Q: The target is a DUF4907 domain-containing protein from Flavobacterium, possibly just one domain of it, and the binder is a nanobody.

Target sequence: MTTTNINTNSFWNFFQKLFLGSKQLQIVALVLFTTLFIACNKQPNTTLASIKTPTGWGYTISHNDKIIIKQSIIPVIDKNVSFRSEKDALKVGQLVIEKLNNNLSPTITKNDLNLLSIQL

Starting nanobody: QVQLQESGGGLVQPGGSLRLSCAASGFTFDDYLMSWVRQAPGEGREWVSSIFGLGGLAFYAKSVKGRFTIARDNVKNTLYLLMDSLKSDDTAVYYCAKADDYGAGPFDSWGQGTQVTVSS

Structure prediction before any mutation:
Amino acid sequence: MTTTNINTNSFWNFFQKLFLGSKQLQIVALVLFTTLFIACNKQPNTTLASIKTPTGWGYTISHNDKIIIKQSIIPVIDKNVSFRSEKDALKVGQLVIEKLNNNLSPTITKNDLNLLSIQL
Amino acid sequence: QVQLQESGGGLVQPGGSLRLSCAASGFTFDDYLMSWVRQAPGEGREWVSSIFGLGGLAFYAKSVKGRFTIARDNVKNTLYLLMDSLKSDDTAVYYCAKADDYGAGPFDSWGQGTQVTVSS
């Protein structure tokens, strides 16, 4: 009887790699599962996009592929000027989405701009 | 010149209903976020509900969600607030307000208000 010297430690190391691969398969399945949730939420979600304006940046918020908010100027301030950067526009737009989702007034206050460090 | 005229307030018992109206003129009504804001005696102004011109999506403060319905008639340039299941805490002057553009900017125009009194 020719015994191949298959060390039990070698089998355990091999199975441990399979189990680590199994964890990676579980991670891939979880990622696929979460992307399915994202795909299931692709229907009528609120989306945020930046827009370029003559004086800088603004944002739009859309619901069911229809724009519901178009903000082309910095709110609250006495000037009719756009956001200085795309990043600032999107920060404010994201705050509006959060307010809407939490049943708060969608309007932006001076304090909101200060807390977001919006360049004026 | 923007003009907003509220009507439909009155005295009502708890659990009752009222419909407020706001006739709007002097701007392209369809383009603007329209809101109801209320002020109880001795209190600051409290946002109640908003409805967006683009897409007509409506949002509510937690205190009124499920009891109040905001609507707009873009043909008649009229904003409505249907108030059901009224409580004494709903006693306030109700104002119609226009945002400064499509966006979530500050309110730039107000009506004179209409008194709603819910007597216990």
């Amino acid at each position: 009887m020719t015994t191949t010297n298959i060390n039990t430690n070698s089998f355990w190391n091999f199975f441990q790699k399979l189990f680590l691969g199994s964890k990676q398969l579980q991670i891939v399945a979880l990622v696929l599962f979460t992307t399915l949730f994202i795909a299931c939420n692709k229907q009528p979600n609120t989306t945020l996009a930046s827009i370029k304006t003559p004086t800088g940046w603004g944002y739009t918020i859309s619901h069911n592929d229809k724009i519901i908010i178009k903000q082309s100027i910095i709110p609250v301030i006495d000037k009719n000027v756009s956001f200085r950067s795309e990043k600032d526009a999107l920060k404010v737009g994201q705050l509006v989405i959060e307010k809407l989702n939490n049943n708060l007034s969608p309007t932006i206050t001076k304090n909101d701009l200060n807390l977001l460090s919006i360049q004026l | 010149q923007v003009q907003l005229q509220e009507s439909g307030g009155g005295l009502v018992q708890p659990g009752g209903s009222l419909r407020l109206s706001c006739a709007a003129s002097g701007f392209t009504f369809d383009d603007y976020l329209m809101s109801w804001v209320r002020q109880a005696p001795g209190e600051g102004r409290e946002w109640v509900s908003s409805i967006f011109g683009l897409g007509g999506l409506a949002f509510y403060a937690k205190s009124v969600k499920g009891r109040f319905t905001i609507a707009r008639d873009n043909v008649k340039n009229t904003l409505y607030l249907l108030m059901d299941s009224l409580k004494s805490d709903d006693t306030a002057v109700y104002y119609c307000a226009k945002a400064d553009d499509y966006g979530a900017g500050p309110f730039d125009s107000w009506g004179q208000g209409t008194q709603v009194t819910v007597s216990s």

How does the starting design sit on the target?

A: It has no reliably predicted placement. Every structure and binding outcome here is computed, and none is measured. Numbering runs sequentially along each chain, without an antibody scheme. Each variant is built on the running best and replaces it only if predicted to be better.

Q: What is the expected outcome of L33H+A99Q+Y102W? Binder Leu33 is in CDR1, Ala99 and Tyr102 are in CDR3, and none has dependable contacts.

A: Probably improved binding, making this the running best. His33 hydrogen-bonds to the backbone of target Ile68, while Gln99 grazes target Thr107 and Trp102 grazes target Ile68, Ile69 and Lys70. The hydrogen bond may help locate the binder on this strand, but the three changes share the credit.

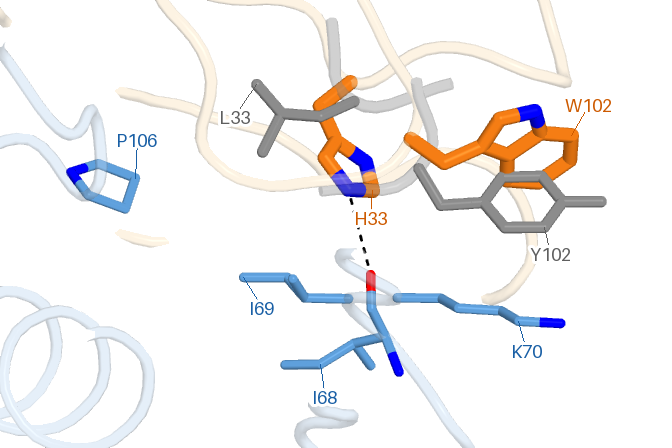
Y102W and L33H, with old side chains gray, new ones orange, and target Ile68, Ile69, Lys70 and Pro106 blue. Here and below, any dashes link polar atoms that lie close in one sampled model; the discussion ignores those that don't recur across predictions.

Q: Leu57 in CDR2 rests against target His63 and Ile68. Would ordering L57P give me a better binder?

A: Yes, a better one by prediction, so it carries forward. Pro57 keeps both contacts. Binder Gln99 gains a hydrogen bond to the backbone of target Pro106, and binder Trp102 and Phe107 settle against target Lys70 and Thr107 respectively, though binder Phe59 leaves target Ile68. Proline may stiffen the loop in a useful shape.

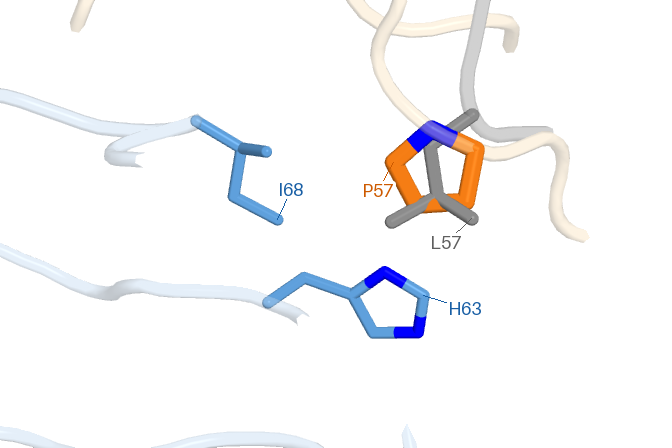
L57P beside target His63 and Ile68.

Q: Gly53 in CDR2 has no steady contact, and Phe107 in CDR3 leans on target Thr107. True or false: G53A+F107Y would boost affinity.

A: True, predicted affinity rises, and this becomes the running best. Tyr107 keeps that packing and hydrogen-bonds to target Ser105, while Ala53 finds no steady partner. Binder Phe59 regains target Ile68, and binder Phe52 loses target Leu100. Either change could be responsible.

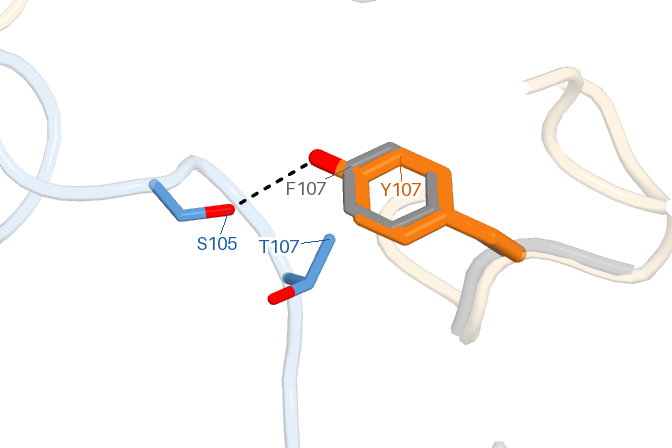
F107Y beside target Ser105 and Thr107.

Q: Binder His33 bonds to target Ile68, and binder Pro57 meets target His63 and Ile68. Binder Trp102 lies against target Ile67 and Lys70, with a backbone bond to the latter. What is expected of H33F+P57L+W102D?

A: Greatly diminished binding is predicted, with no reliable placement. A hydrogen bond, a loop restraint and a large aromatic surface go together, so no single loss takes the blame.

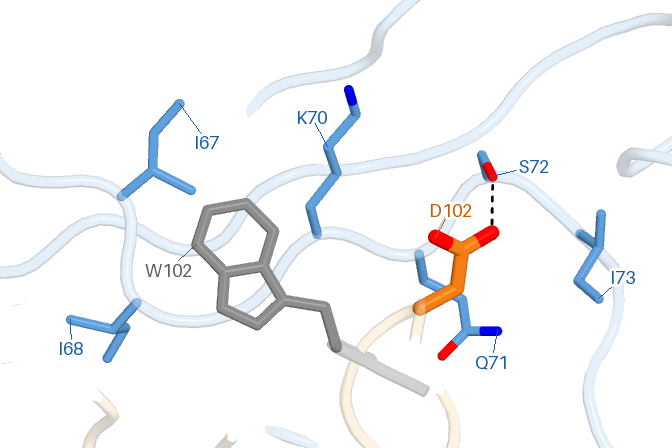
W102D near target Ile67, Ile68, Lys70 and Gln71.

Q: Phe59 in CDR2 covers target Ile68 and Leu100, and Gly105 in CDR3 brushes target Gln71, Pro75 and Thr107. Would F59V+G105Y give me a better binder?

A: No, a far worse one is predicted, without a dependable binding position. Valine may be too short for the hydrophobic patch, or tyrosine too bulky for glycine's space.

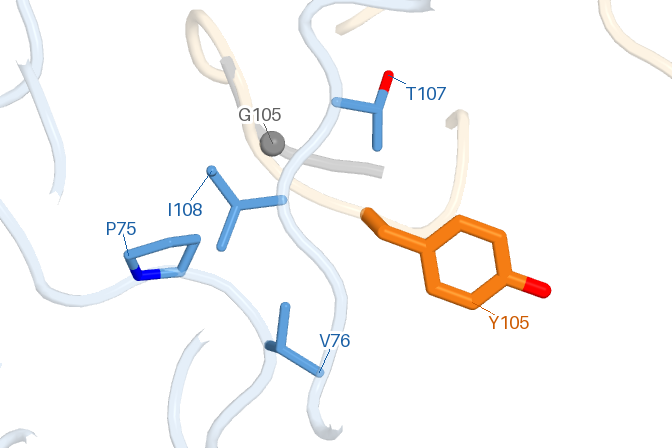
G105Y near target Pro75, Val76, Thr107 and Ile108.

Q: True or false: W102E, replacing the binder's ring against target Ile67 and Lys70, would boost affinity.

A: False; predicted affinity goes down. Glu102 keeps the backbone bond to target Lys70 but loses the packing. Binder Phe59 also loses target Ile68, and binder Tyr107 both its contacts. A ring seems more useful here than a charge opposite to the lysine's.

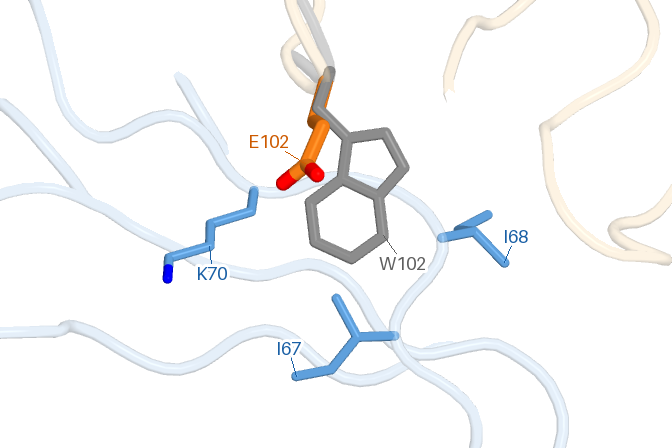
W102E beside target Ile67, Ile68 and Lys70.

Q: What is the expected outcome of W102Y+Y107F, changing that same tryptophan and the binder tyrosine that meets target Ser105 and Thr107?

A: Probably about unchanged binding, so the running best stays. Tyr102 keeps the packing and backbone bond with target Lys70, and Phe107 still rests on target Thr107. Retaining aromatic rings appears sufficient, even without the contacts to target Ile67 and Ser105.

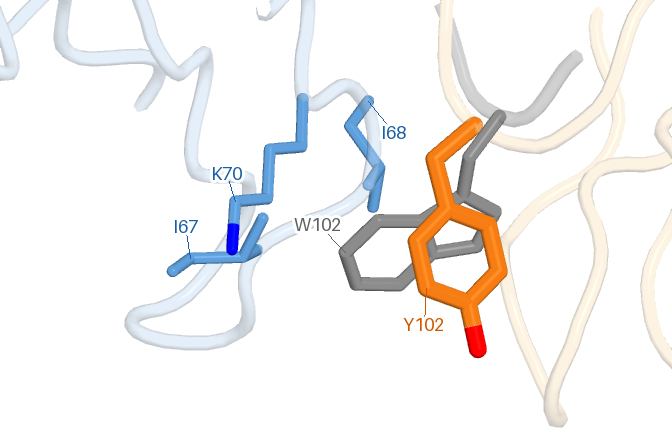
W102Y beside target Ile67, Ile68 and Lys70.

Q: Would ordering F29D+H33F+G105F improve things? Phe29 in CDR1 has no steady contact, binder His33 bonds to target Ile68, and binder Gly105 skims target Gln71, Pro75 and Thr107.

A: No, the prediction is a much worse binder with no settled placement. Losing the histidine's bond or crowding the glycine's site could explain it, as could putting a charge where Phe29 may support the nanobody's fold.

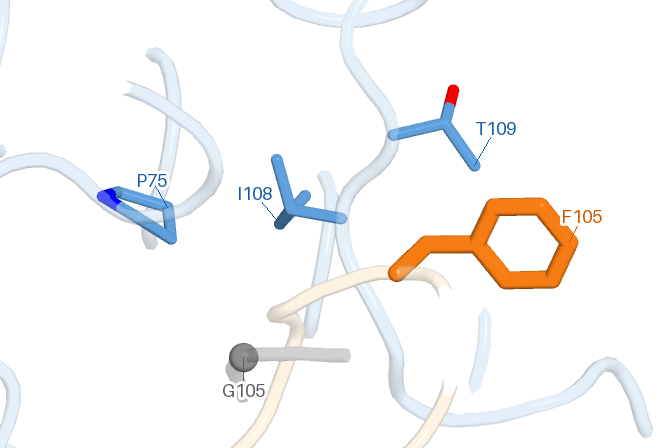
G105F, with the variant laid onto the earlier design's pose, near target Pro75, Ile108 and Thr109.

Q: Gly55 in CDR2 grazes target Lys66, and Gly103 in CDR3 grazes target Ile69, Lys70 and Gln71. True or false: G55D+G103N would raise affinity.

A: False; modelled affinity falls sharply. Asp55 still only grazes target Lys66, while the new asparagine packs against target Gln71. Hydrogen bonds appear elsewhere, but binder Leu54 loses its backbone bond to target Lys66, and packing on target Ile67 and Thr107 is lost. One or both glycines may allow loop shapes that larger residues disturb.

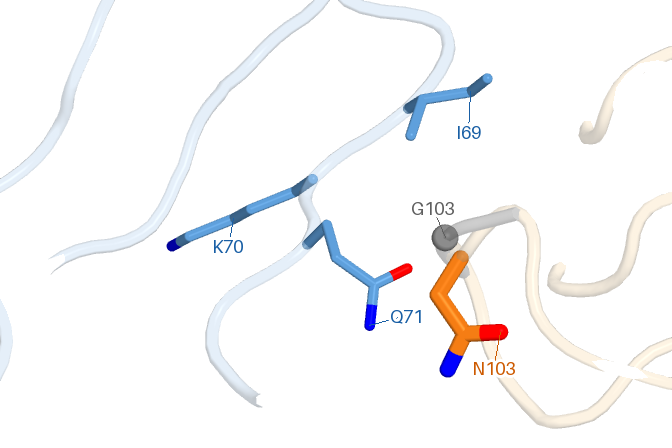
G103N beside target Ile69, Lys70 and Gln71.

Q: What should I expect from H33L+Q99A+Y107F? The histidine bonds to target Ile68, the glutamine brushes target Pro106 and Thr107, and the tyrosine meets target Ser105 and Thr107.

A: Much weaker binding is predicted. Leu33 only skims target Pro106, Ala99 has no steady contact, and Phe107 hardly reaches target Thr107. Other binder residues lose contacts with target Lys66, Ile67 and Ile68, suggesting a looser hold on that strand.

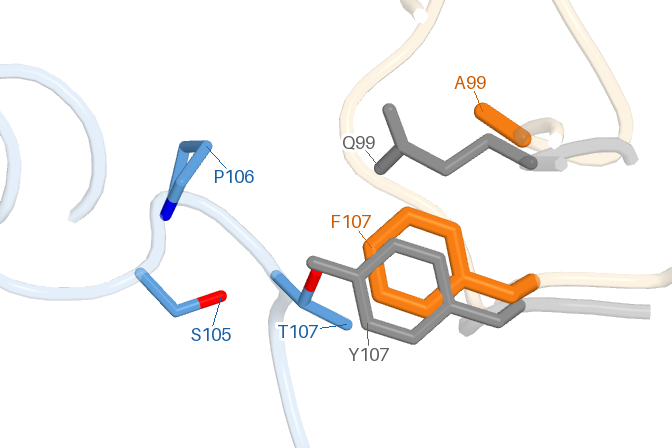
Y107F and Q99A near target Ser105, Pro106 and Thr107.

Q: Would H33L alone, replacing the histidine bonded to target Ile68, give me a better binder?

A: No, it is predicted to be far worse even alone. Leu33 just brushes target Pro106. Despite some new contacts elsewhere, binder Phe59, Trp102 and Tyr107 lose target Ile68, Ile67 and Ser105 respectively. Leucine's side chain cannot hydrogen-bond, so it probably leaves the target's backbone without a needed partner.

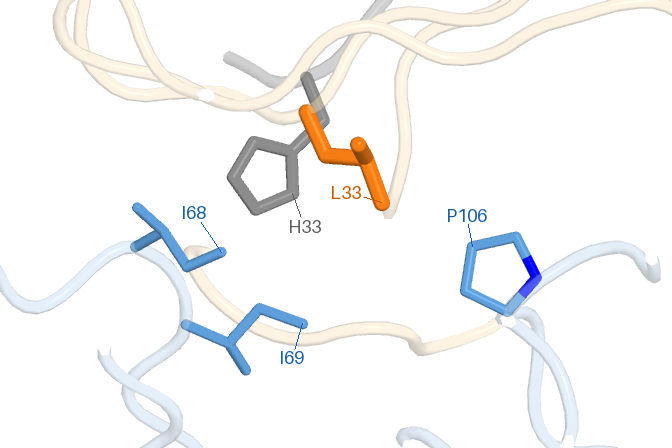
H33L near target Ile68, Ile69 and Pro106.

Q: Binder Phe59 spans target Ile68 and Leu100. True or false: F59L would boost affinity.

A: False; computed affinity drops. Leu59 keeps target Leu100 but trades Ile68 for target Pro106. Being hydrophobic seems insufficient here, and the broader ring may fill the patch better.

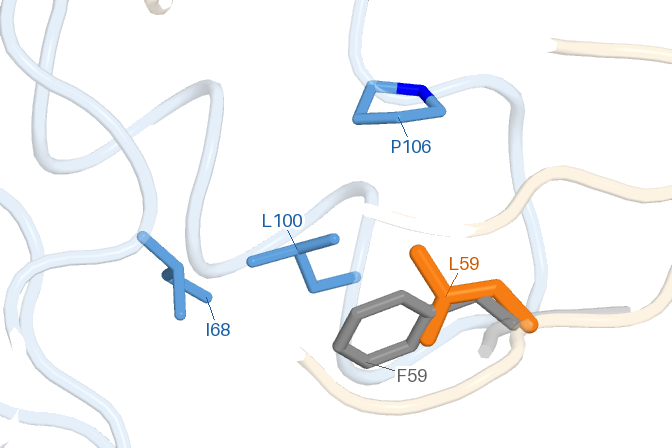
F59L among target Ile68, Leu100 and Pro106.

Q: What is expected of W102D+G103F? Binder Trp102 lies on target Ile67 and Lys70, and binder Gly103 skims target Ile69 through Gln71.

A: Probably greatly diminished binding, and the prediction yields no trustworthy placement. Aspartate may repeat the problem seen with glutamate, and phenylalanine may crowd the strand, but their effects are not separated.

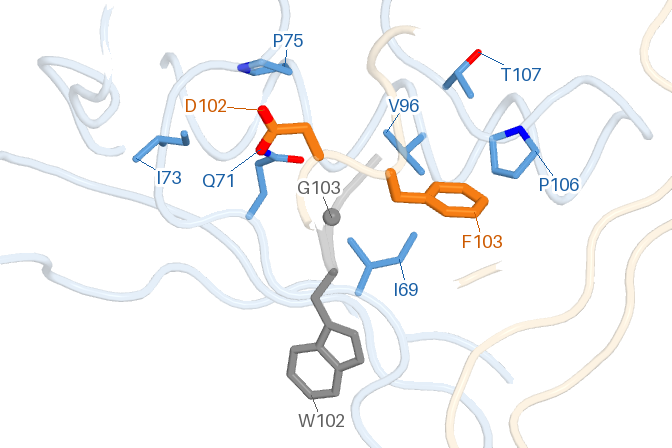
W102D and G103F, with the variant laid onto the earlier design's pose, near target Ile69, Gln71, Val96 and Pro106.

Q: Ala104 in CDR3 nestles against target Val96, and its backbone bonds to target Gln71 and Ile108. Binder Tyr107 meets target Ser105 and Thr107. Would A104S+Y107F be a better binder?

A: No, a worse one is predicted. Ser104 keeps both backbone bonds and adds a hydrogen bond to target Tyr59, but loses the Val96 packing, while Phe107 only grazes target Thr107. The extra polar bond may not repay the lost nonpolar fit.

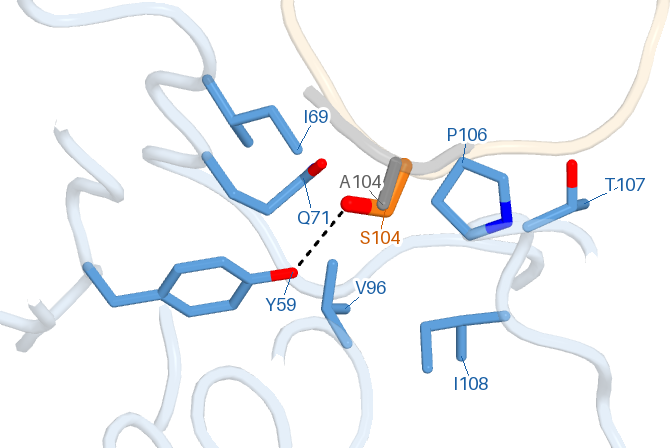
A104S among target Tyr59, Gln71, Val96 and Ile108.

Q: Phe52 in CDR2 presses against target Ile68, Ile69 and Pro106. Binder Phe59 covers target Ile68 and Leu100, and binder Tyr107 meets target Ser105 and Thr107. True or false: F52H+F59L+Y107H would raise affinity.

A: False; predicted affinity falls steeply, and the binder has no dependable position. Three broad rings give way to smaller side chains, two of them polar, which may cover the target's hydrophobic surface poorly. F59L is already unfavorable alone, but what each histidine contributes is unknown.

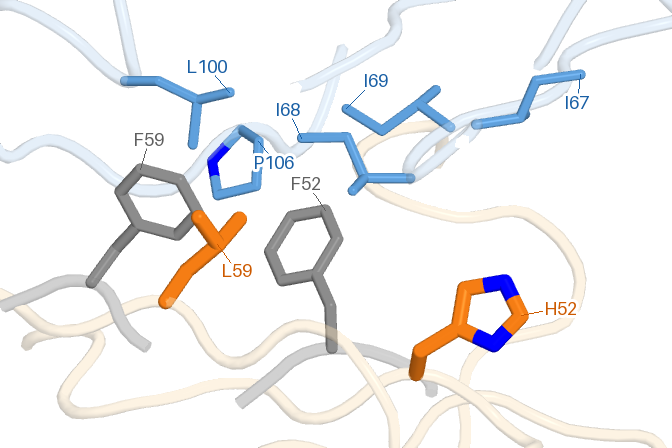
F52H and F59L near target Ile68, Ile69, Leu100 and Pro106.

Q: The binder's own Pro106, in CDR3, lightly touches target Val76. What is the expected outcome of P106I?

A: Much weaker binding is expected. Ile106 packs more fully against target Val76, but binder Trp102 loses target Ile67. The contacts alone hardly explain so large a drop, and proline may matter more for shaping the loop than for touching the target.

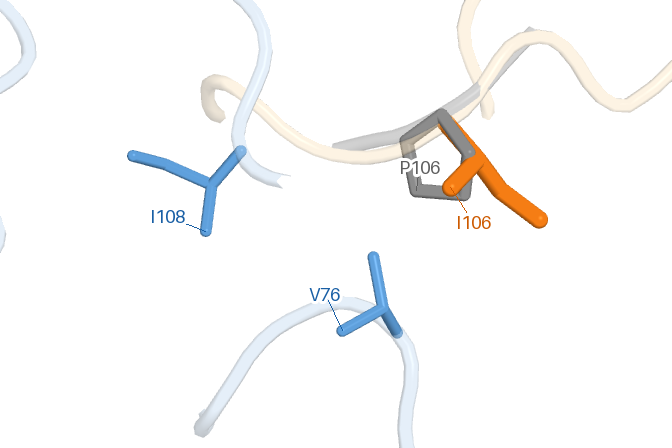
P106I beside target Val76 and Ile108.

Q: Asp101 in CDR3 grazes target Gln71, and binder Tyr107 bonds to target Ser105 while resting on target Thr107. Would ordering D101Y+Y107T give me a better binder?

A: No, a far worse one by prediction. Tyr101 only brushes target Lys70, and the new threonine has no steady contact. Binder Phe52 regains target Leu100, but binder Leu54 and Phe59 lose target Lys66 and Ile68 respectively. Threonine is probably too short to replace the ring, though the added bulk at binder position 101 may also hurt.

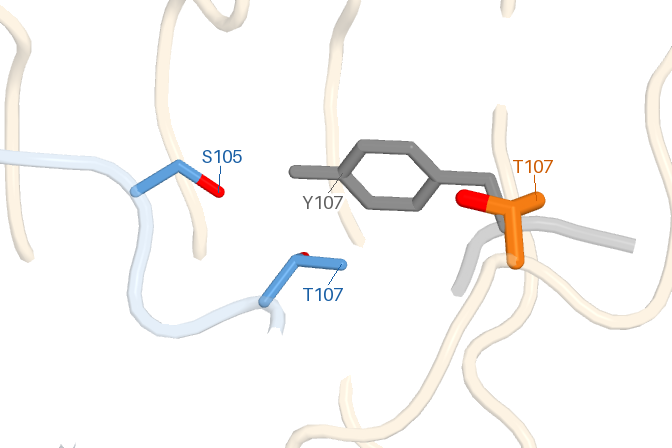
Y107T near target Ser105 and Thr107.

Q: True or false: Y107F alone, changing the binder tyrosine that meets target Ser105 and Thr107, would boost affinity.

A: False; predicted affinity stays about level, and the running best keeps its tyrosine. Phe107 still lies on target Thr107 without the bond to target Ser105, so the hydroxyl seems dispensable. That points to A104S as the likelier cause of the loss with A104S+Y107F. It also suggests that G53A contributes to the gain with G53A+F107Y, though no direct contact explains how.

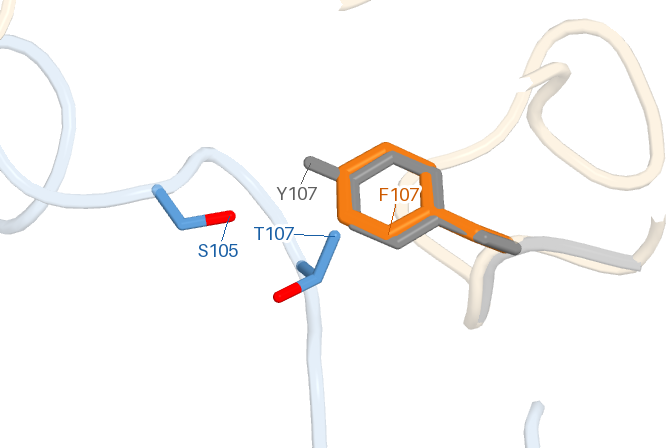
Y107F beside target Ser105 and Thr107.

Q: Leu54 in CDR2 bonds through its backbone to target Lys66, and Asp100 in CDR3 has no steady contact. What is the expected outcome of L54Y+D100S?

A: Improved binding is predicted, making this the running best. Tyr54 keeps the backbone bond, and Ser100 likewise has no steady partner, so the differences lie elsewhere. Binder Asp101 now hydrogen-bonds to target Gln71, and binder Gly103 pairs backbone to backbone with target Lys70. Binder Trp102 gains a bond to the backbone of target Ile68 as binder His33 loses its own. Serine may let CDR3 settle more closely along the strand, but the two changes are not separated.

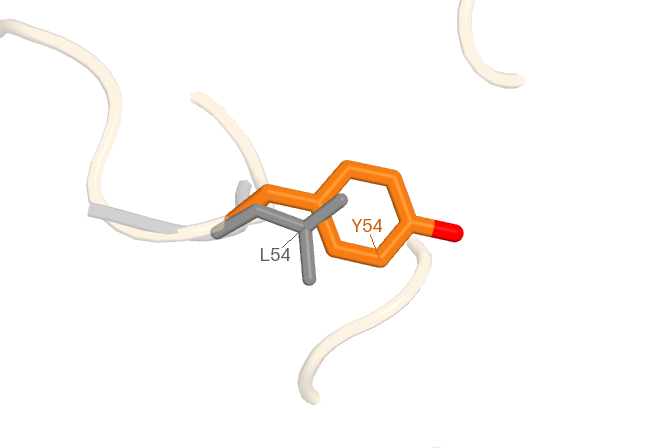
L54Y, with no target residue close enough to be drawn.

Q: Which design is best overall?

A: That variant, which carries L33H+G53A+L54Y+L57P+A99Q+D100S+Y102W+F107Y. It is predicted to bind far better than the start, and its interface is modelled with confidence.

Final nanobody: QVQLQESGGGLVQPGGSLRLSCAASGFTFDDYHMSWVRQAPGEGREWVSSIFAYGGPAFYAKSVKGRFTIARDNVKNTLYLLMDSLKSDDTAVYYCAKQSDWGAGPYDSWGQGTQVTVSS

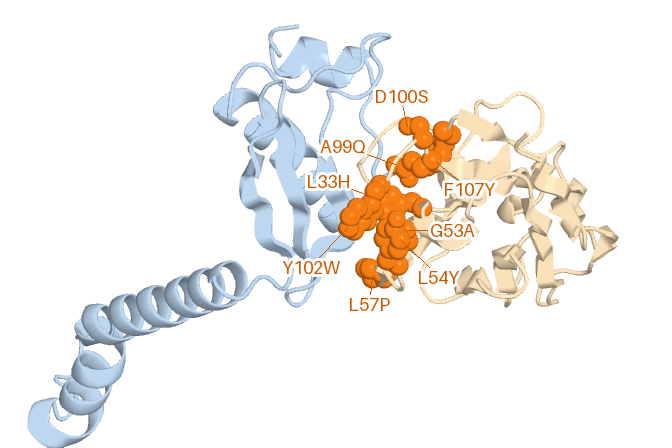
The whole final complex, with the target pale blue, the binder pale orange, and side chains that differ from the start as orange spheres.

Q: What does this target want from a binder?

A: The predictions favor a binder that holds two stretches of the target, the strand from Lys66 to Gln71 and the loop from Asn103 to Ile108. On the binder, Phe52, Pro57 and Phe59 cover the largely hydrophobic surface around target Ile68, Ile69 and Leu100. Framework Trp47, Tyr60 and Lys62 meet the target loop, although no variant tests them, and binder Gln99 bonds to its backbone.

In CDR3, the predictions favor aromatic rings at 102 and 107, with tryptophan or tyrosine at the first and tyrosine or phenylalanine at the second. Between them they favor the compact run of Gly103, Ala104, Gly105 and Pro106, which probably lets the binder's backbone approach closely enough to bond with the target. Histidine is strongly preferred to leucine at binder position 33, though its bond to target Ile68 passes to Trp102 in the final design.

They disfavor acidic residues at binder position 102, a smaller side chain at 59 and isoleucine at 106. Larger residues at 103 and 105 and a short one at 107 also look risky, although these appear only alongside other changes. An added contact is no guarantee of better predicted binding if the rest of the interface loosens around it.